# A minibinder for an acylphosphatase

The target was an acylphosphatase from Neoptera.

Target sequence: MSLKLLSVDFEIHGKVQGVYFRKHTQEQGNQLGVRGWCMNTTRGTVIGNLQGTPDKILKMKNWLSTKGSPKSKITKAYFSNEQSISEYTQNEFIIKK

Starting minibinder: EPLPELSPEQRRRLAAAEQAREIYEVIKDMKPEMREEMVDILGNQVNLPPRERRRYRRMARAAGNLEPFRRAIATLVLLVYKAQAAQ

Predicted structure:
């Protein structure tokens, strides 16, 4: 009786490590009701996964592409492996180490 | 005297309309590209034919009057709900 949930992977390039990007991403996800996870990579990027309704996923994609944390500088955002899922596999938005 | 209960179809139409309104209110102020992405997301959930998808995407990119786009979202959400009911 509702739209299917989406799962989408992301990778964010730019000045995104050492600027509290993951913390702000977690806060944004929890505020919007988007679940998933994010982590730093050895390439200097931040990767993760988003789960949520289509409208919330679009809000989160927009934030990840254009805003991020106050000290960050986003140069490119990639989104991939977008698929419908029947239920959440996460309880919240977490930071992986 | 009790009021008649809504039929399953009536409940589906009301629920779809409510969700479409909520979605439209979220996305109407986003960039045209993001409104197009919503058309694609919903269209994928119902295997929307390419011709109809192109038509709805044009509505999503309109620079002025978004009423056609609002109606497109309402139609797409209802189609998704109908597809779920057929499973």
């Amino acid at each position: 009786m509702s739209l299917k949930l989406l799962s989408v992977d992301f990778e964010i390039h730019g000045k995104v490590q050492g600027v509290y990007f993951r913390k702000h991403t977690q806060e944004q996800g929890n505020q919007l009701g988007v679940r998933g996870w994010c982590m730093n990579t050895t390439r200097g990027t931040v990767i993760g996964n988003l789960q949520g309704t289509p409208d919330k996923i679009l809000k989160m994609k927009n934030w990840l592409s254009t805003k991020g944390s106050p000290k960050s500088k986003i140069t490119k955002a990639y989104f991939s492996n977008e698929q419908s899922i029947s239920e959440y596999t996460q309880n919240e938005f977490i930071i992986k180490k | 005297e009790p009021l008649p209960e809504l039929s399953p179809e009536q409940r589906r139409r009301l629920a779809a309309a409510e969700q479409a309104r909520e979605i439209y209110e979220v996305i109407k102020d986003m960039k045209p590209e993001m409104r197009e992405e919503m058309v694609d997301i919903l269209g994928n959930q119902v295997n929307l034919p390419p011709r109809e998808r192109r038509r709805y995407r044009r509505m999503a990119r309109a620079a002025g009057n978004l009423e056609p786009f609002r109606r497109a979202i309402a139609t797409l959400v209802l189609l998704v709900y109908k597809a779920q009911a057929a499973q």

Every structure and every effect on binding described here was predicted by computer, and none was measured.

## Along the binder's first two helices

Let's begin with Gln19→Ile, in the binder's first helix, where the glutamine rested against Leu3 of the target. This variant was predicted to bind about as well as its parent, the starting design, and was not kept. Isoleucine made the same contact, which suggests that at this stage either side chain could supply the nonpolar surface that Leu3 needed.

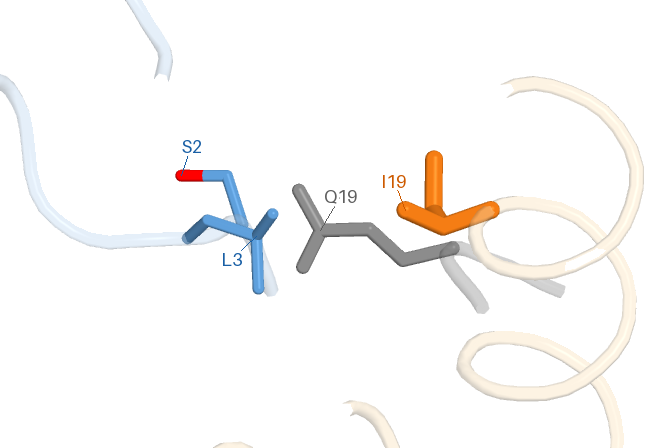
Gln19→Ile, with the old side chain in gray, the new one in orange and the target's Ser2 and Leu3 in blue. Here and below, any dashes link polar atoms that lie close in one sampled model; some don't hold up in repeat predictions, and the text doesn't count them.

Two turns along that helix came Ile27→Tyr. The isoleucine only grazed the target's Leu58. Predicted binding was worse, and the complex could not be modelled reliably, so there were no new contacts to examine. A large aromatic ring may simply have needed more room than this spot offered.

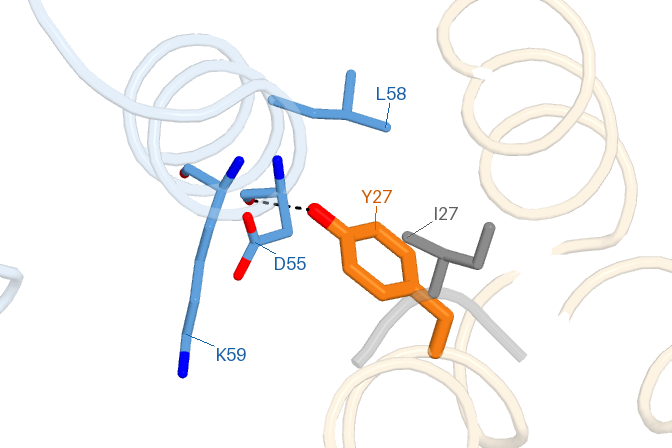
Ile27→Tyr, shown with the target's Asp55, Leu58 and Lys59.

Now to the binder's second helix, and Glu37→Leu. The glutamate lay against the target's Leu58 and formed a salt bridge with its Lys61, but it also sat near a like charge, the target's Glu82. The variant was predicted to bind worse, with no dependable placement on the target. Leucine would remove the repulsion and the salt bridge together, and the salt bridge was probably worth more.

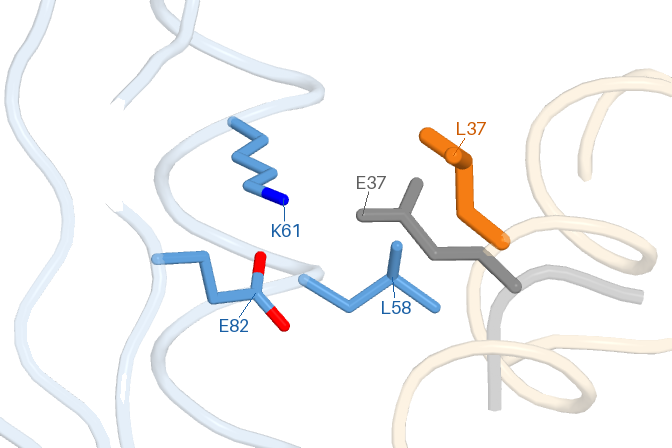
Glu37→Leu, shown with the target's Leu58, Lys61 and Glu82.

Leu42→Phe, further along the same helix, replaced a side chain that touched the target's Leu3. Here the prediction was for worse binding, and the arrangement of the two proteins became uncertain. Both residues are hydrophobic, so I would suspect the size and flat shape of the ring.

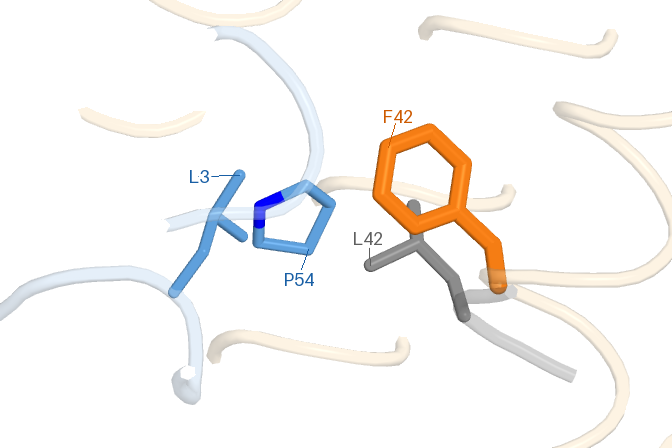
Leu42→Phe, shown with the target's Leu3 and Pro54.

## Around the target's Leu58

The binder's Met38, also in the second helix, reached across Pro54, Asp55 and Leu58, at the start of a target helix. With Met38→Val, the design was predicted to bind far worse, and no trustworthy complex emerged. Valine is shorter than methionine, but it also branches right beside the backbone, which suits helices poorly and can crowd a close neighbor. That branching may have been the difficulty.

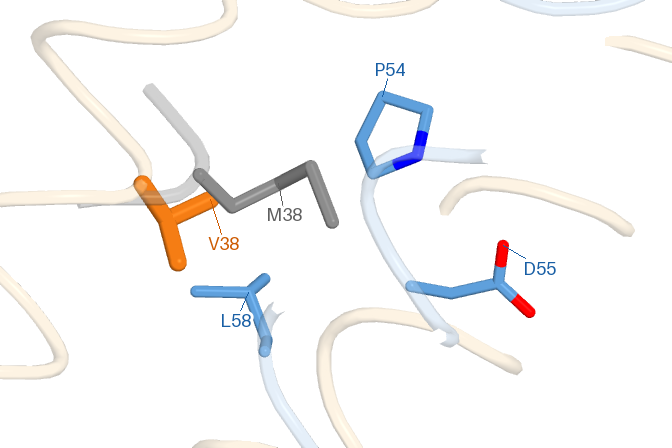
Met38→Val, shown with the target's Pro54, Asp55 and Leu58.

One turn earlier, Met34→His replaced a methionine that lay along the target's Leu58, Lys61 and Asn62. This variant was predicted to bind worse and could not be positioned with confidence. A rigid, polar ring may have been a poor substitute for a flexible, nonpolar chain.

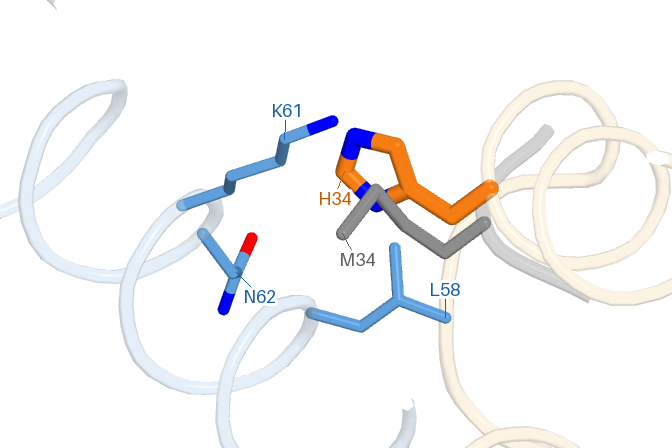
Met34→His, shown with the target's Leu58, Lys61 and Asn62.

Back at position 38, Met38→Ala cut the side chain that spanned the target's Pro54, Asp55 and Leu58 down to a methyl group. The design was predicted to bind better and became the new parent. Alanine touched only Leu58. Elsewhere in the binder, Ile27 settled against Leu58 while Met30 left it, and Tyr81 lost its hydrogen bond to the backbone of the target's Met1.

Notice what this says about valine: lost reach alone could not explain that result, because alanine is shorter still. More likely, a small, unbranched residue that favors helices let the two surfaces fit together comfortably.

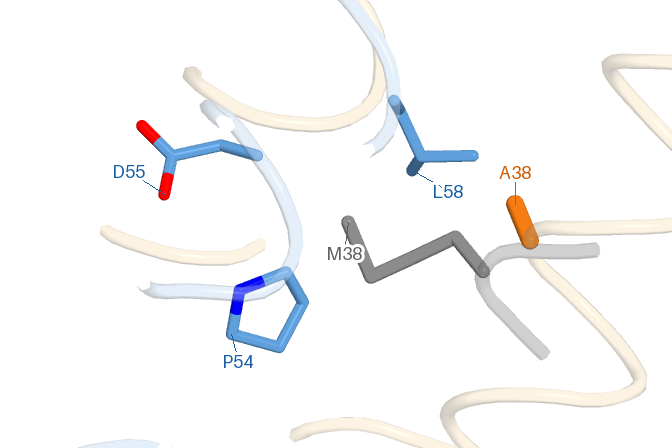
Met38→Ala, shown with the target's Pro54, Asp55 and Leu58.

In this Ala38 parent, the binder's Met34 leaned on the target's Lys61, and the next replacement was Met34→Gln. Predicted binding was far worse, and the model gave no reliable arrangement. Glutamine has roughly methionine's length and flexibility but ends in a polar amide. Taken with histidine, it suggested that this position needed a nonpolar surface to meet the hydrocarbon stem of the lysine.

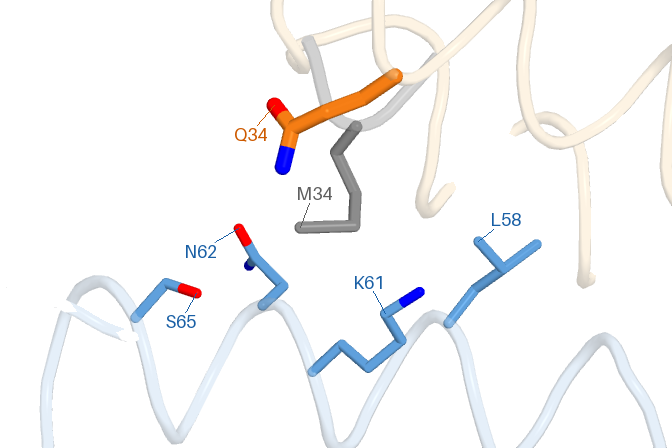
Met34→Gln, shown with the target's Leu58, Lys61, Asn62 and Ser65.

## The target's N-terminus

Let's cross the interface to the binder's fourth helix, where Tyr81 lay against the target's Met1, Ser2 and Leu3. The Tyr81→Leu variant was predicted to bind far better, and it took over as parent, carrying both Ala38 and Leu81.

Leucine touched the same target residues, so the informative changes were nearby. The binder's Gln19 gained hydrogen bonds to the backbone of Met1 and Leu3, along with a contact with Ser2. Meanwhile, the binder's Gln45 let go of the target's Lys4, and its Ile41 left the target's Pro54. My reading is that a compact, nonpolar side chain allowed the target's N-terminus to settle where Gln19 could hold it.

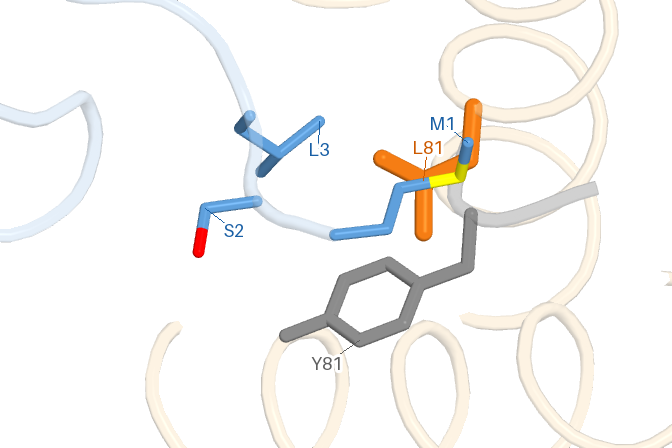
Tyr81→Leu, shown with the target's Met1, Ser2 and Leu3.

Gln19→Phe then replaced that glutamine, which was now bonded to the backbone of the target's Met1 and Leu3 and in contact with Ser2. The outcome was far worse predicted binding. The ring touched Met1, Ser2 and Leu3 but could not form the hydrogen bonds. The binder's Val77 also lost the target's Leu3, and its Leu81 lost Ser2, although new contacts appeared elsewhere.

Recall that isoleucine had been tolerated here, in a parent that lacked those bonds. The amide had probably become valuable since then, though the bulk of phenylalanine may also have contributed.

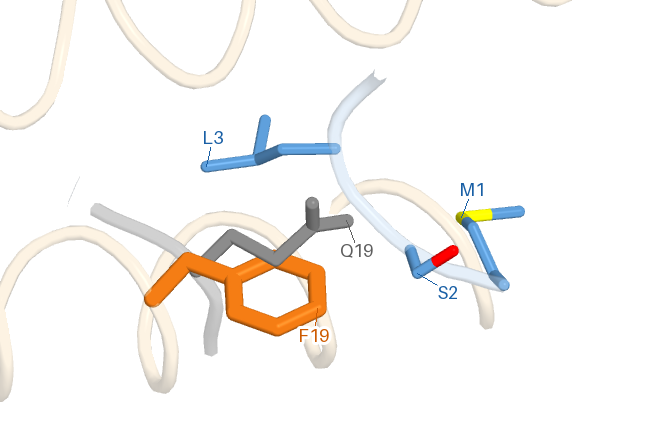
Gln19→Phe, shown with the target's Met1, Ser2 and Leu3.

With Leu81→His, the binder exchanged the leucine covering the target's Met1, Ser2 and Leu3 for a polar ring. This variant was predicted to bind far worse than the parent. Histidine touched only Ser2. The binder's Arg12 and Gln19 lost their hold on Met1, while its Gln45 and Ile41 regained their earlier contacts with the target. Much of the rearrangement that came with leucine was thus undone, which suggests that it depended on an aliphatic side chain here.

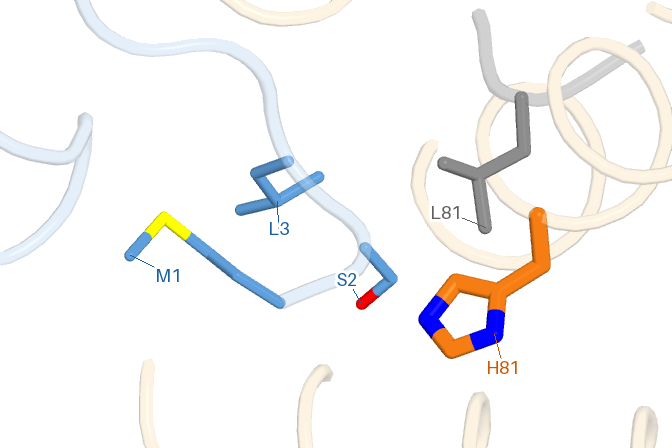
Leu81→His, shown with the target's Met1, Ser2 and Leu3.

## The edges of the interface

Lys31→Tyr fell in the loop between the binder's first two helices, where the lysine just brushed the target's Thr66. The design was predicted to bind worse. Tyrosine made fuller contact with Thr66, and no other contacts changed, so the contacts did not explain the decline.

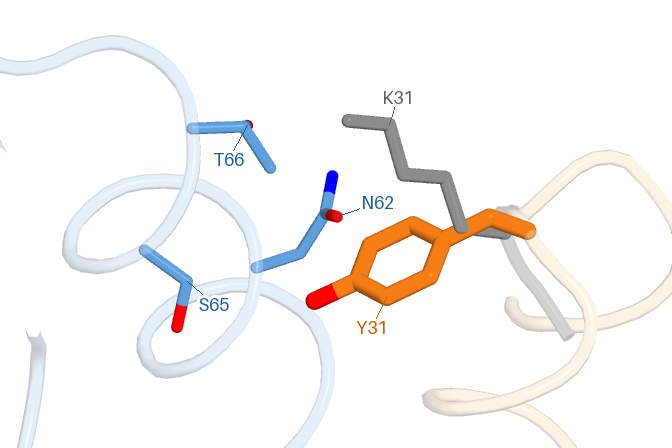
Lys31→Tyr, shown with the target's Asn62, Ser65 and Thr66.

In the binder's fourth helix, Gln84→Asn shortened a side chain that hydrogen-bonded to the backbone of the target's Ser2 and Lys4 and also rested against Lys4. Predicted binding came out worse. Asparagine kept the bond to Ser2 and still touched Lys4, but no longer bonded to its backbone. The binder's Gln87 lost its own bond to Lys4, and its Val77 lost the target's Leu3, while the older Gln45 and Ile41 contacts returned again. The amide was the same, so its shorter reach was the likely problem.

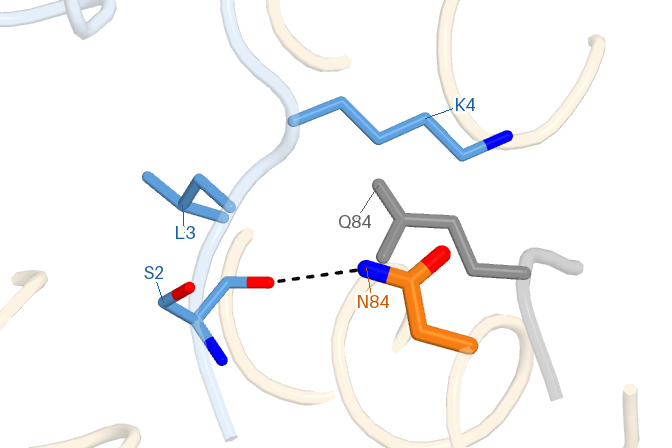
Gln84→Asn, shown with the target's Ser2, Leu3 and Lys4.

## Facing the target's helix

Met34→Phe revisited the binder methionine that, in the current parent, lay against the target's Lys61 and Asn62. The variant was predicted to bind worse. Phenylalanine kept both contacts and extended to the target's Ser65, so lost contacts were not the explanation. Together with histidine and glutamine, it suggested that the position preferred a side chain that was both nonpolar and flexible.

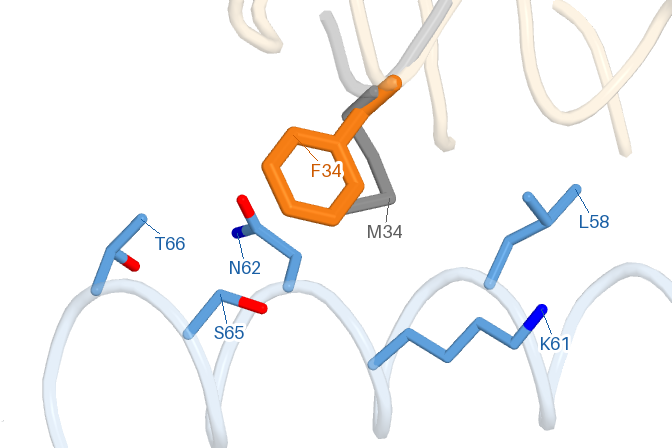
Met34→Phe, shown with the target's Leu58, Lys61, Asn62, Ser65 and Thr66.

Next came Ile27→Ala, in the binder's first helix, where the isoleucine now sat against the target's Leu58. This design was predicted to bind better and became the parent, adding Ala27 to Ala38 and Leu81. Alanine itself scarcely reached Leu58, but the binder's Val26 and Met30 both came into contact with it, while its Ile41 lost the target's Leu6. Removing bulk seems to have let the neighbors close in, which would also fit the earlier result with tyrosine.

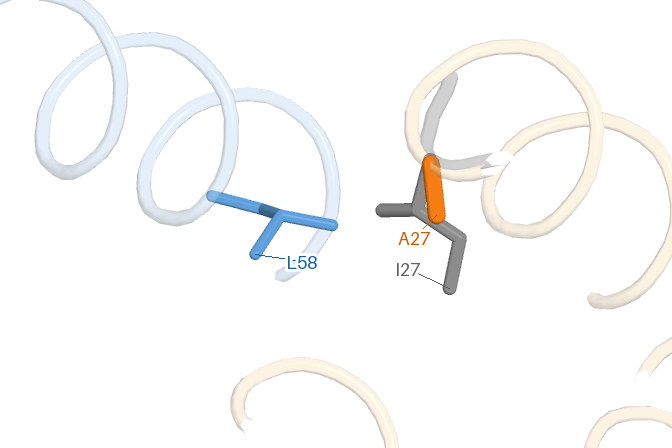
Ile27→Ala, shown with the target's Leu58.

One of those neighbors was replaced in Met30→Phe. This loop methionine touched the target's Leu58 and Asn62. Predicted binding was essentially unchanged, and the parent stayed. Phenylalanine kept both contacts, while the binder's Ile41 gained the target's Lys61 and its Asn44 formed a hydrogen bond to the target's Glu82. The loop apparently had room for either hydrophobic side chain, and the added contacts brought no clear benefit.

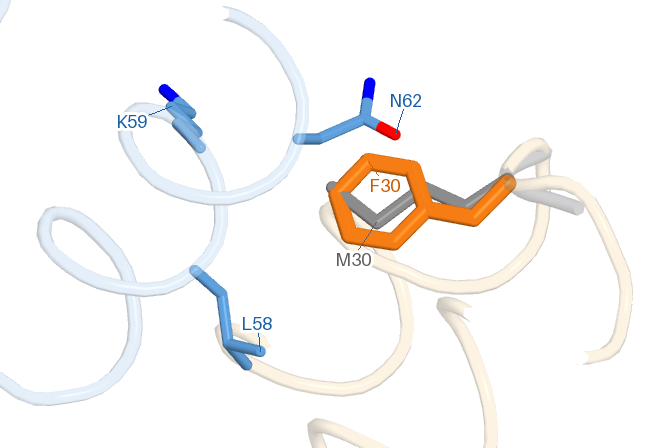
Met30→Phe, shown with the target's Leu58, Lys59 and Asn62.

Ile23→Leu exchanged one isomer for another in the binder's first helix, at a residue resting on the target's Asp55. The variant was predicted to bind much like the parent and was not carried forward. Leucine held the same contact, and the binder's Glu22 no longer sat close to the like charge of Asp55. The exact branching at this position seemed to matter little.

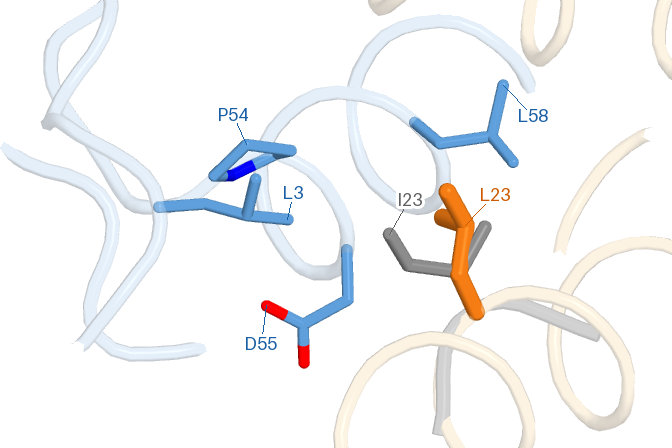
Ile23→Leu, shown with the target's Leu3, Pro54, Asp55 and Leu58.

## What the target wants from a binder

The best design overall carried Ile27→Ala, Met38→Ala and Tyr81→Leu. It was predicted to bind far better than the starting design, with a confidently modelled interface.

Final sequence: EPLPELSPEQRRRLAAAEQAREIYEVAKDMKPEMREEAVDILGNQVNLPPRERRRYRRMARAAGNLEPFRRAIATLVLLVLKAQAAQ

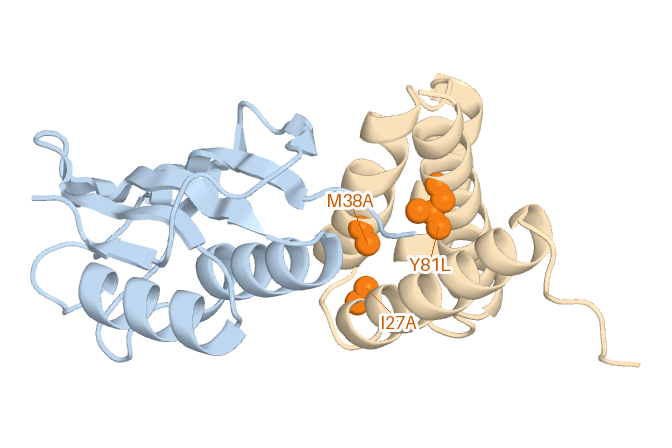
The whole final complex, with the target in pale blue, the binder in pale orange and the side chains that differ from the start as orange spheres.

So what did the predictions favor? Two regions of the target carried the interface. At its N-terminus, from Met1 to Lys4, they favored aliphatic cover together with hydrogen bonds to the backbone. The binder's Val77, Val80 and Leu81 supplied the cover around the target's Leu3, and its Gln19 and Gln84 supplied the bonds. Leucine at 81 did far better than tyrosine or histidine, and position 84 preferred the full length of glutamine.

On the target's helix, around Leu58, the predictions favored a close nonpolar fit, with alanine at binder positions 27 and 38 and with Val26, Met30 and Ile41 gathered around that leucine. Beside the target's Lys61, they favored a flexible methionine at binder position 34 and a glutamate at 37 to pair with the charge. Positions 23 and 30 each tolerated another hydrophobic residue.

The replacements to avoid, on these predictions, were aromatic rings at binder positions 19, 27, 31, 34, 42 and 81, valine at 38, a polar side chain at 34 and leucine in place of Glu37. Each replacement that was kept made a side chain smaller, so the predictions favored leaving this target room to settle against the binder while preserving the polar groups that held it there.